The target is a Rid family hydrolase from Pseudomonas.

Target sequence: MSIGKCLSHIVVNKGTAYLTGQAPVDRDQGICGRARQVLALIGELLRSADTCEANINFAQLWLKHVVRDFLAMNSVWEEWISHESLPARATVEANLAADSILVDIALQAAID

Starting nanobody, numbered sequentially along the chain: EVQLVESGGGLVQAGGSLRLSCVASGIDLSKYAMAWYRQPPGNERDWVATIFKDRTNYADSVKGRFTVSRDNAKNTLYLQMNSLEPEDTATYYCWDYYHDIWGQGTLVTVSS

The two are predicted to dock like this:
Amino acid sequence: MSIGKCLSHIVVNKGTAYLTGQAPVDRDQGICGRARQVLALIGELLRSADTCEANINFAQLWLKHVVRDFLAMNSVWEEWISHESLPARATVEANLAADSILVDIALQAAID
Amino acid sequence: EVQLVESGGGLVQAGGSLRLSCVASGIDLSKYAMAWYRQPPGNERDWVATIFKDRTNYADSVKGRFTVSRDNAKNTLYLQMNSLEPEDTATYYCWDYYHDIWGQGTLVTVSS
């Protein structure tokens, strides 16, 4: 994976961490397995910036098949997200960077 | 070991009804997003419906005719199929999004 040569995984500016879009490494799984990988990568990035899921301000979700996968994606999201402080979220359908990608998630979080 | 066993398929006249069952073992169906897929003869598997908790979603081709439900006490997923059409002829599978597990399938044949 060569995305580090043209972008940063995290950008911190004025107390906010901006995370690059995350897509799964193992793309042979169904939507839930893929979503778990993406959210695990996001969690690691949040911790590396000294923040956590409770500080997410906004999340952008892209799904290749929104009608089919929305409820399944939400089942993983609801298990993972902090219910203490729910983020704003937008979920849209898109053709993603590679045909094998079913989900991509980018987000920003406060650092406090 | 997770297993999913479908039943209830058979031959039915156009306009008729069938109810399919999927009995799960090794998992608690109430915790996971579950789906029905179908594979028409000579074609790929197509998504039919998803259930997660009290939420459901359907493919356009079956909306208003099919209803997905579950009985948590029996750990069983159902698909009620009404107003059946010949194009509904397929092998029907239940699917566990979390574990990426398929059942063996049950054949539905709708004659004109």

Every structure and binding outcome here is a computed prediction rather than a measurement.

Introducing T50->L and N57->Y into CDR2 of the starting nanobody, our template, sharply lowers its predicted affinity. In the template, T50 rests against the target's L71, and N57 hydrogen bonds to the target backbone at V67. The variant cannot be placed reliably, so crowding by the two larger side chains is only a possible explanation.

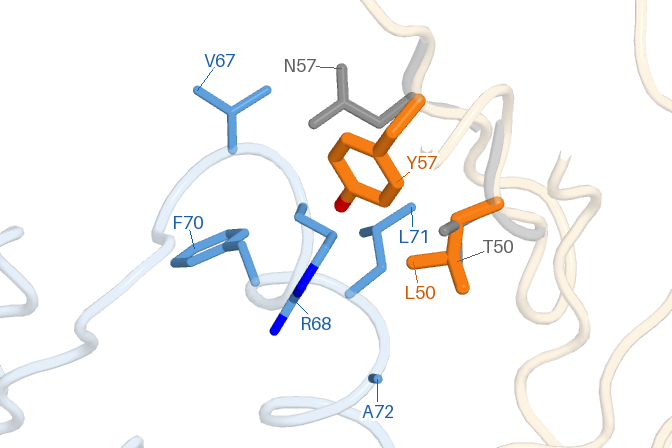
T50->L and N57->Y laid onto the template's pose, with old side chains gray, new ones orange, and target residues including V67 and L71 blue. Here and below, any dashes link polar atoms that lie close in one sampled model; the text follows the consensus of the predictions, so the two can differ.

The binder bearing N57->Y and, in CDR3, Y98->D is predicted to engage the target far less tightly than the template does. The original Y98 lies against the target's R36 and hydrogen bonds to it through its own backbone. Again there is no trustworthy pose to show what the replacements do.

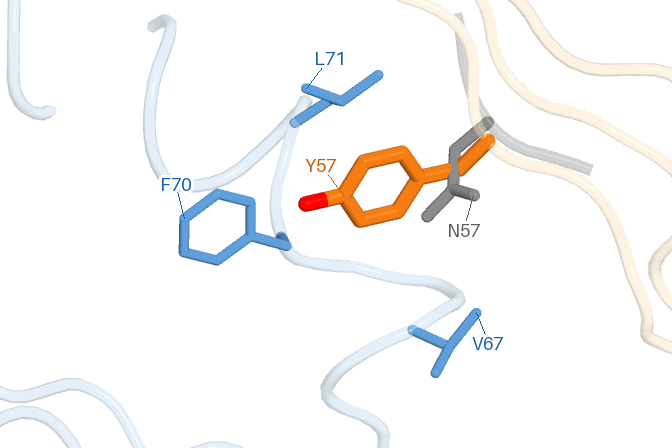
N57->Y beside target residues V67, F70 and L71.

With Y97->R and Y98->N in CDR3, predicted binding moves steeply downward. The template's Y97 covers a nonpolar target patch of I31, C32 and A72. A charged arginine may suit that patch poorly, but the new pose is uncertain and both rings are removed at once.

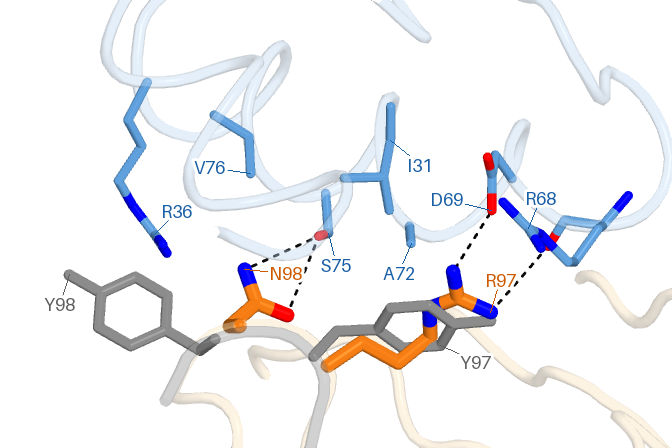
Y97->R and Y98->N near target residues I31, R36 and A72.

For the binder carrying Y58->F in CDR2 and Y98->L, modelled association is about on par with the template, which stays in place. Either ring at 58 only grazes the target's V67. Leucine at 98 gives up the hydrogen bond and most of the contact with the target's R36, suggesting that these contribute little here.

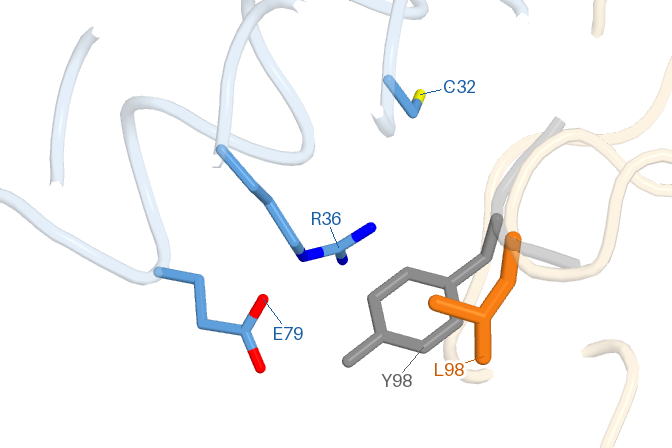
Y98->L with target residues C32, R36 and E79.

F52->W in CDR2 and Y97->T are predicted to make the nanobody a far tighter binder. Where F52 meets only the target's S75, the broader tryptophan spreads along the helix over L71, N74, S75 and E78. The smaller T97 keeps the target's A72 but releases I31 and C32.

Elsewhere, the binder's Y98 shifts its packing from target R36 to V76, R55 loses its salt bridge to target E78, and D100 loses its hydrogen bond to target G30. Wider coverage of the helix plausibly outweighs these losses, though neither change can be credited alone. This design becomes the template.

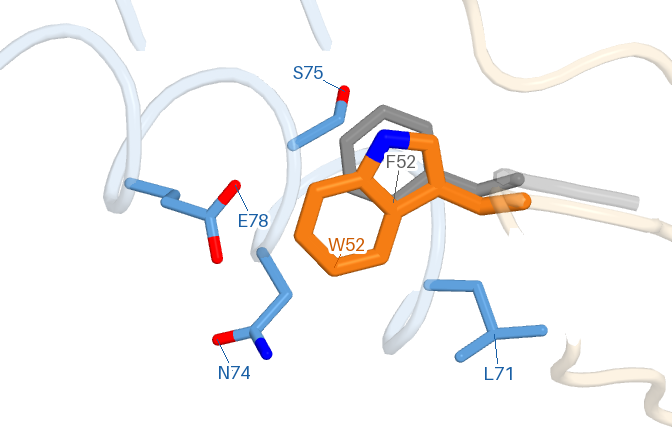
F52->W with target residues L71, N74, S75 and E78.

Introducing T50->A and Y98->I lowers the binder's expected affinity. Alanine scarcely reaches the target's L71, where threonine made contact. In this template Y98 lies over the target's V76 and E79 and hydrogen bonds to R36 and E79, whereas isoleucine meets only C32. Either loss could matter.

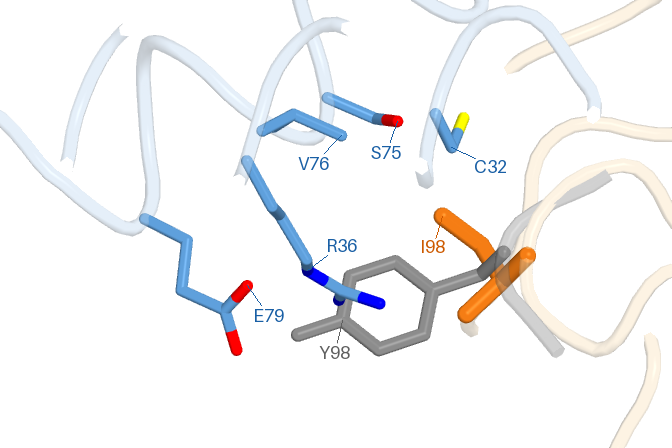
Y98->I among target residues C32, R36, V76 and E79.

The binder bearing R55->M in CDR2 and Y98->W is modelled as engaging the target more tightly than the template does. Methionine keeps arginine's contact with the target's L71, without bringing a charge to that greasy side chain. W98 gives up tyrosine's hydrogen bond to target E79, but keeps the backbone bond to R36 and covers S75 as well as V76 and E79. The binder's N57 also settles against target V67. Better nonpolar packing is a reasonable explanation, and both changes join the template.

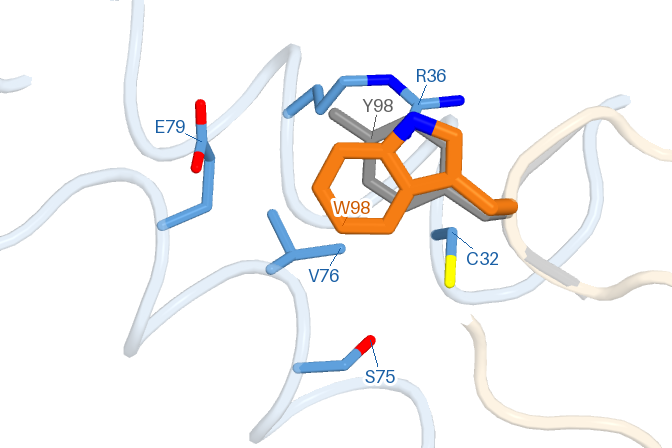
Y98->W with target residues R36, S75, V76 and E79.

For N57->S together with D100->K in CDR3, the predicted direction is sharply downward. Serine preserves the hydrogen bond to the target's V67 backbone but loses asparagine's packing against V67 and L71. Position 100 hardly touches the target either way, yet the binder's W95 and W98 lose contact with target G30 and S75, respectively. The damage may therefore be spread across both loops.

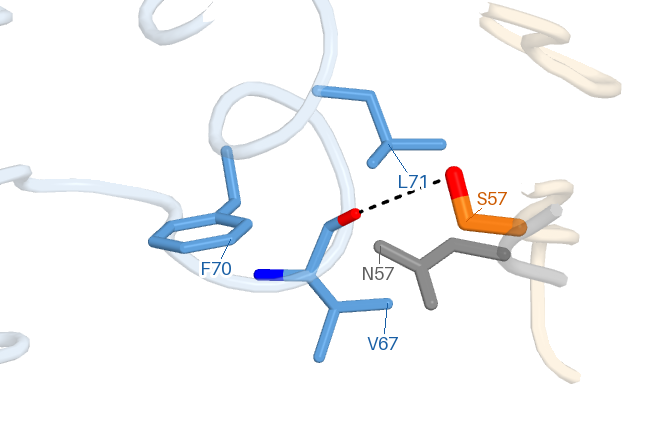
N57->S beside target residues V67, F70 and L71.

With M55->S and T56->V in CDR2, computed association roughly matches the template's, and neither change is kept. Serine still meets the target's L71, while position 56 remains at its fringe. The binder's T50 and W52 both lose their packing on that leucine, so the contacts do not readily explain the even result.

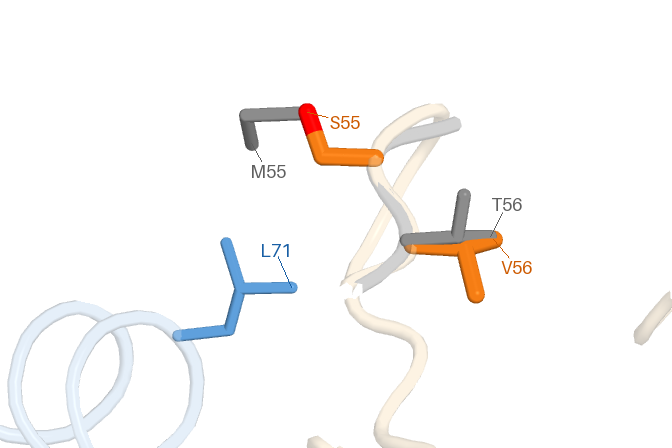
M55->S and T56->V next to the target's L71.

T50->N and W98->L are expected to make a much looser binder. Asparagine trades packing on the target's L71 for a hydrogen bond to the R68 backbone. Leucine sits against the target's C32 and R36, abandoning S75, V76, E79 and the backbone bond to R36. The new contacts apparently cannot replace the old ones.

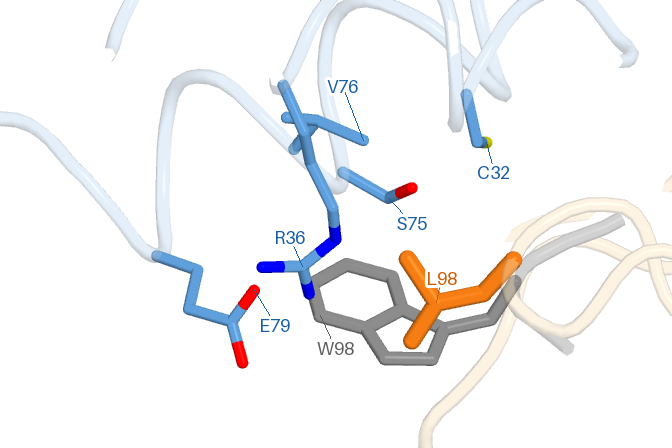
W98->L among target residues C32, R36, S75, V76 and E79.

Introducing N57->Q and, in CDR3, W95->V leaves predicted affinity about where it was, and the template stands. Glutamine loses the target's V67, hydrogen bond included, but stays against L71. Valine gives up tryptophan's contact with target G30 and finds no steady partner. Neither lost interaction appears essential.

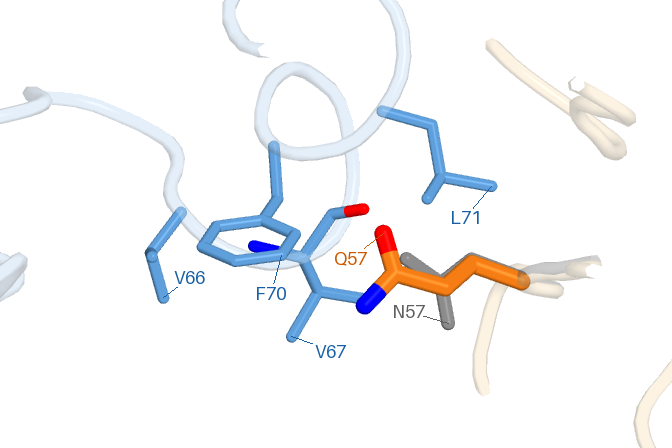
N57->Q near target residues V66, V67, F70 and L71.

The binder bearing W52->N and W98->F is predicted to hold the target far less tightly than the template does. Phenylalanine retains the same partners as W98, while N52 keeps only the target's L71 and loses N74, S75 and E78. That points toward position 52, although the smaller ring at 98 could also cost something.

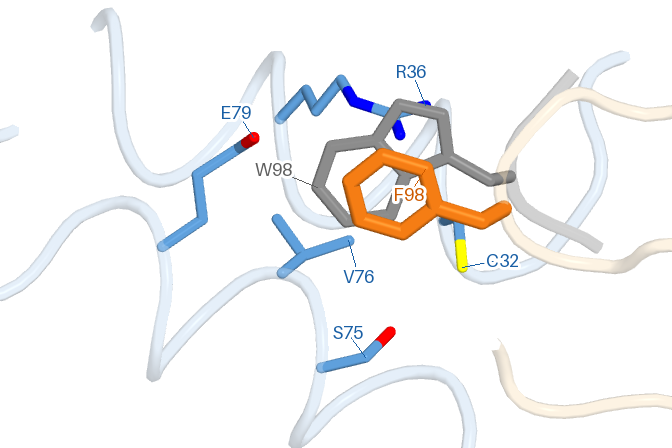
W98->F with target residues R36, S75, V76 and E79.

K53->N in CDR2 and W98->D send modelled binding steeply downward. The template's K53 forms a salt bridge with the target's E78, which neutral asparagine barely reaches. D98 gains its own salt bridge to target R36 and touches C32, but leaves S75, V76 and E79. The binder's N57 also loses packing on target V67. The new charge pair seems poor compensation.

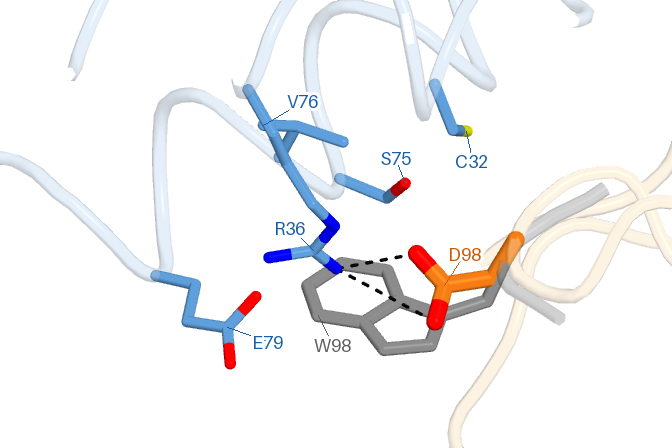
W98->D among target residues C32, R36, V76 and E79.

For the binder carrying K53->I and W98->L, predicted association is strongly disfavored relative to the template. Isoleucine cannot pair with the charge of the target's E78, and leucine rests only on target R36. Once more the salt bridge and the ring vanish together, so their shares of the loss cannot be separated.

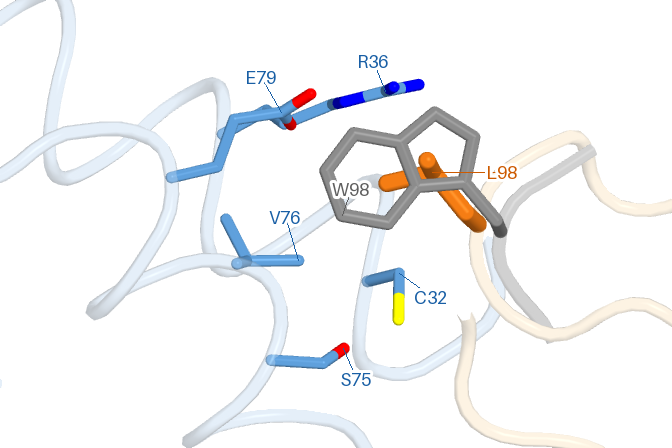
W98->L beside target residues R36, S75, V76 and E79.

K53->Y and D100->E make a looser binder in the prediction. Tyrosine lies against the target's E78 and hydrogen bonds to it, but supplies no opposite charge. The longer E100 reaches target Q29 and G30 and bonds to the backbone of G30 and G33, while the binder's W95 loses its contact there. A decline despite these added bonds hints that the salt bridge matters.

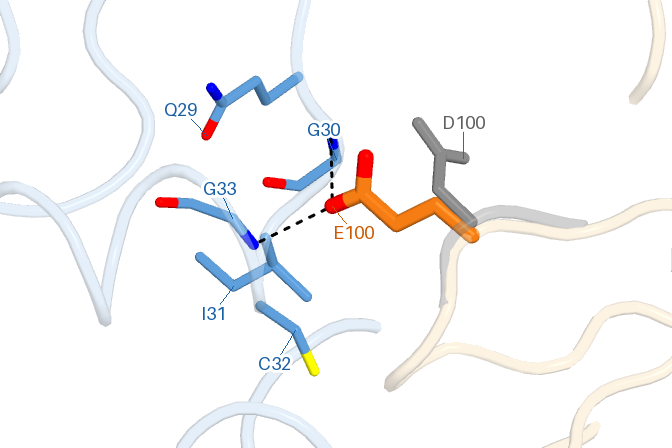
D100->E near target residues Q29, G30 and G33.

Introducing W98->M and D100->H greatly lowers computed affinity. Methionine touches the target's C32, R36 and V76 but loses S75, E79 and the backbone hydrogen bond to R36. Histidine picks up target Q29, while the binder's N57 loses packing on target V67. A flexible chain may be a poor substitute for a broad, flat ring in this template.

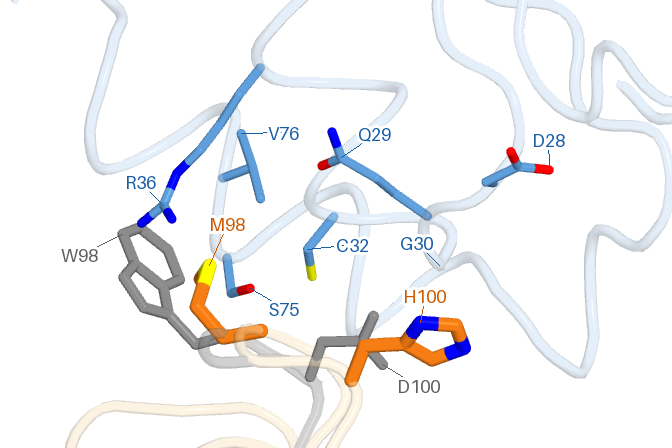
W98->M and D100->H with target residues Q29, C32, R36 and V76.

The binder bearing I51->V in CDR2 and D100->N is predicted to engage about as tightly as the template does, and is not carried forward. Both positions stay peripheral, 51 near the target's L71 and 100 near its Q29 and G30. The binder's W98 gains packing on target R36 while T50 loses it on target L71, shifts that may offset each other.

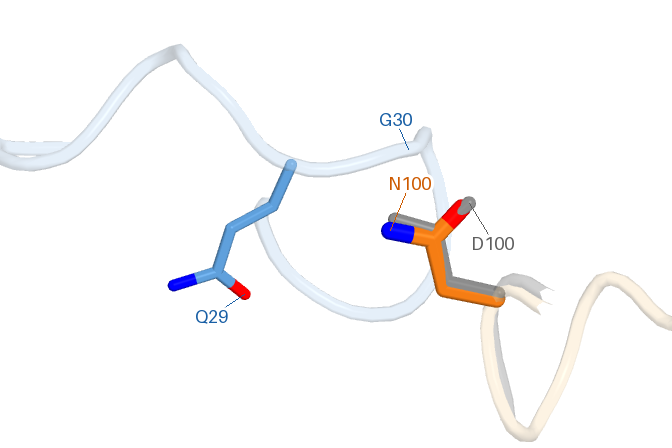
D100->N beside target residues Q29 and G30.

The best design overall carries F52->W, R55->M, Y97->T and Y98->W. It is predicted to bind far better than the starting nanobody, and its interface is modelled with confidence.

Final sequence: EVQLVESGGGLVQAGGSLRLSCVASGIDLSKYAMAWYRQPPGNERDWVATIWKDMTNYADSVKGRFTVSRDNAKNTLYLQMNSLEPEDTATYYCWDTWHDIWGQGTLVTVSS

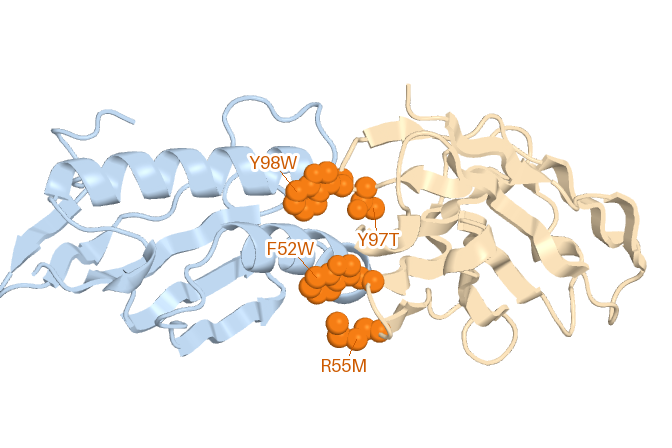
The whole final complex, with the target pale blue, the binder pale orange, and side chains that differ from the start as orange spheres.

For this target, the predictions favor broad aromatic side chains laid along the helical surface from L71 to E79. Tryptophans at binder positions 52 and 98 cover that stretch, and the backbone at 98 also bonds to the target's R36. They also favor a positive charge at binder position 53, opposite the target's E78. Because all changes come in pairs, these preferences are inferences.

Around that core, the binder's T50, M55 and N57 surround the target's L71 with uncharged side chains of modest size, and designs with serine at 55 or glutamine at 57 fare about as well. The binder's small A33 and T97 meet target A72, while framework W47 rests on target V67 and R68. Binder positions 51, 56, 58 and 100 tolerate the conservative changes to valine, valine, phenylalanine and asparagine, respectively.

The predictions disfavor designs that shrink 52 to asparagine, remove the charge at 53, put tyrosine at 57, or drop the ring at 98 once it lies along the helix. In these designs, a new hydrogen bond or salt bridge does not make up for lost coverage of that helix.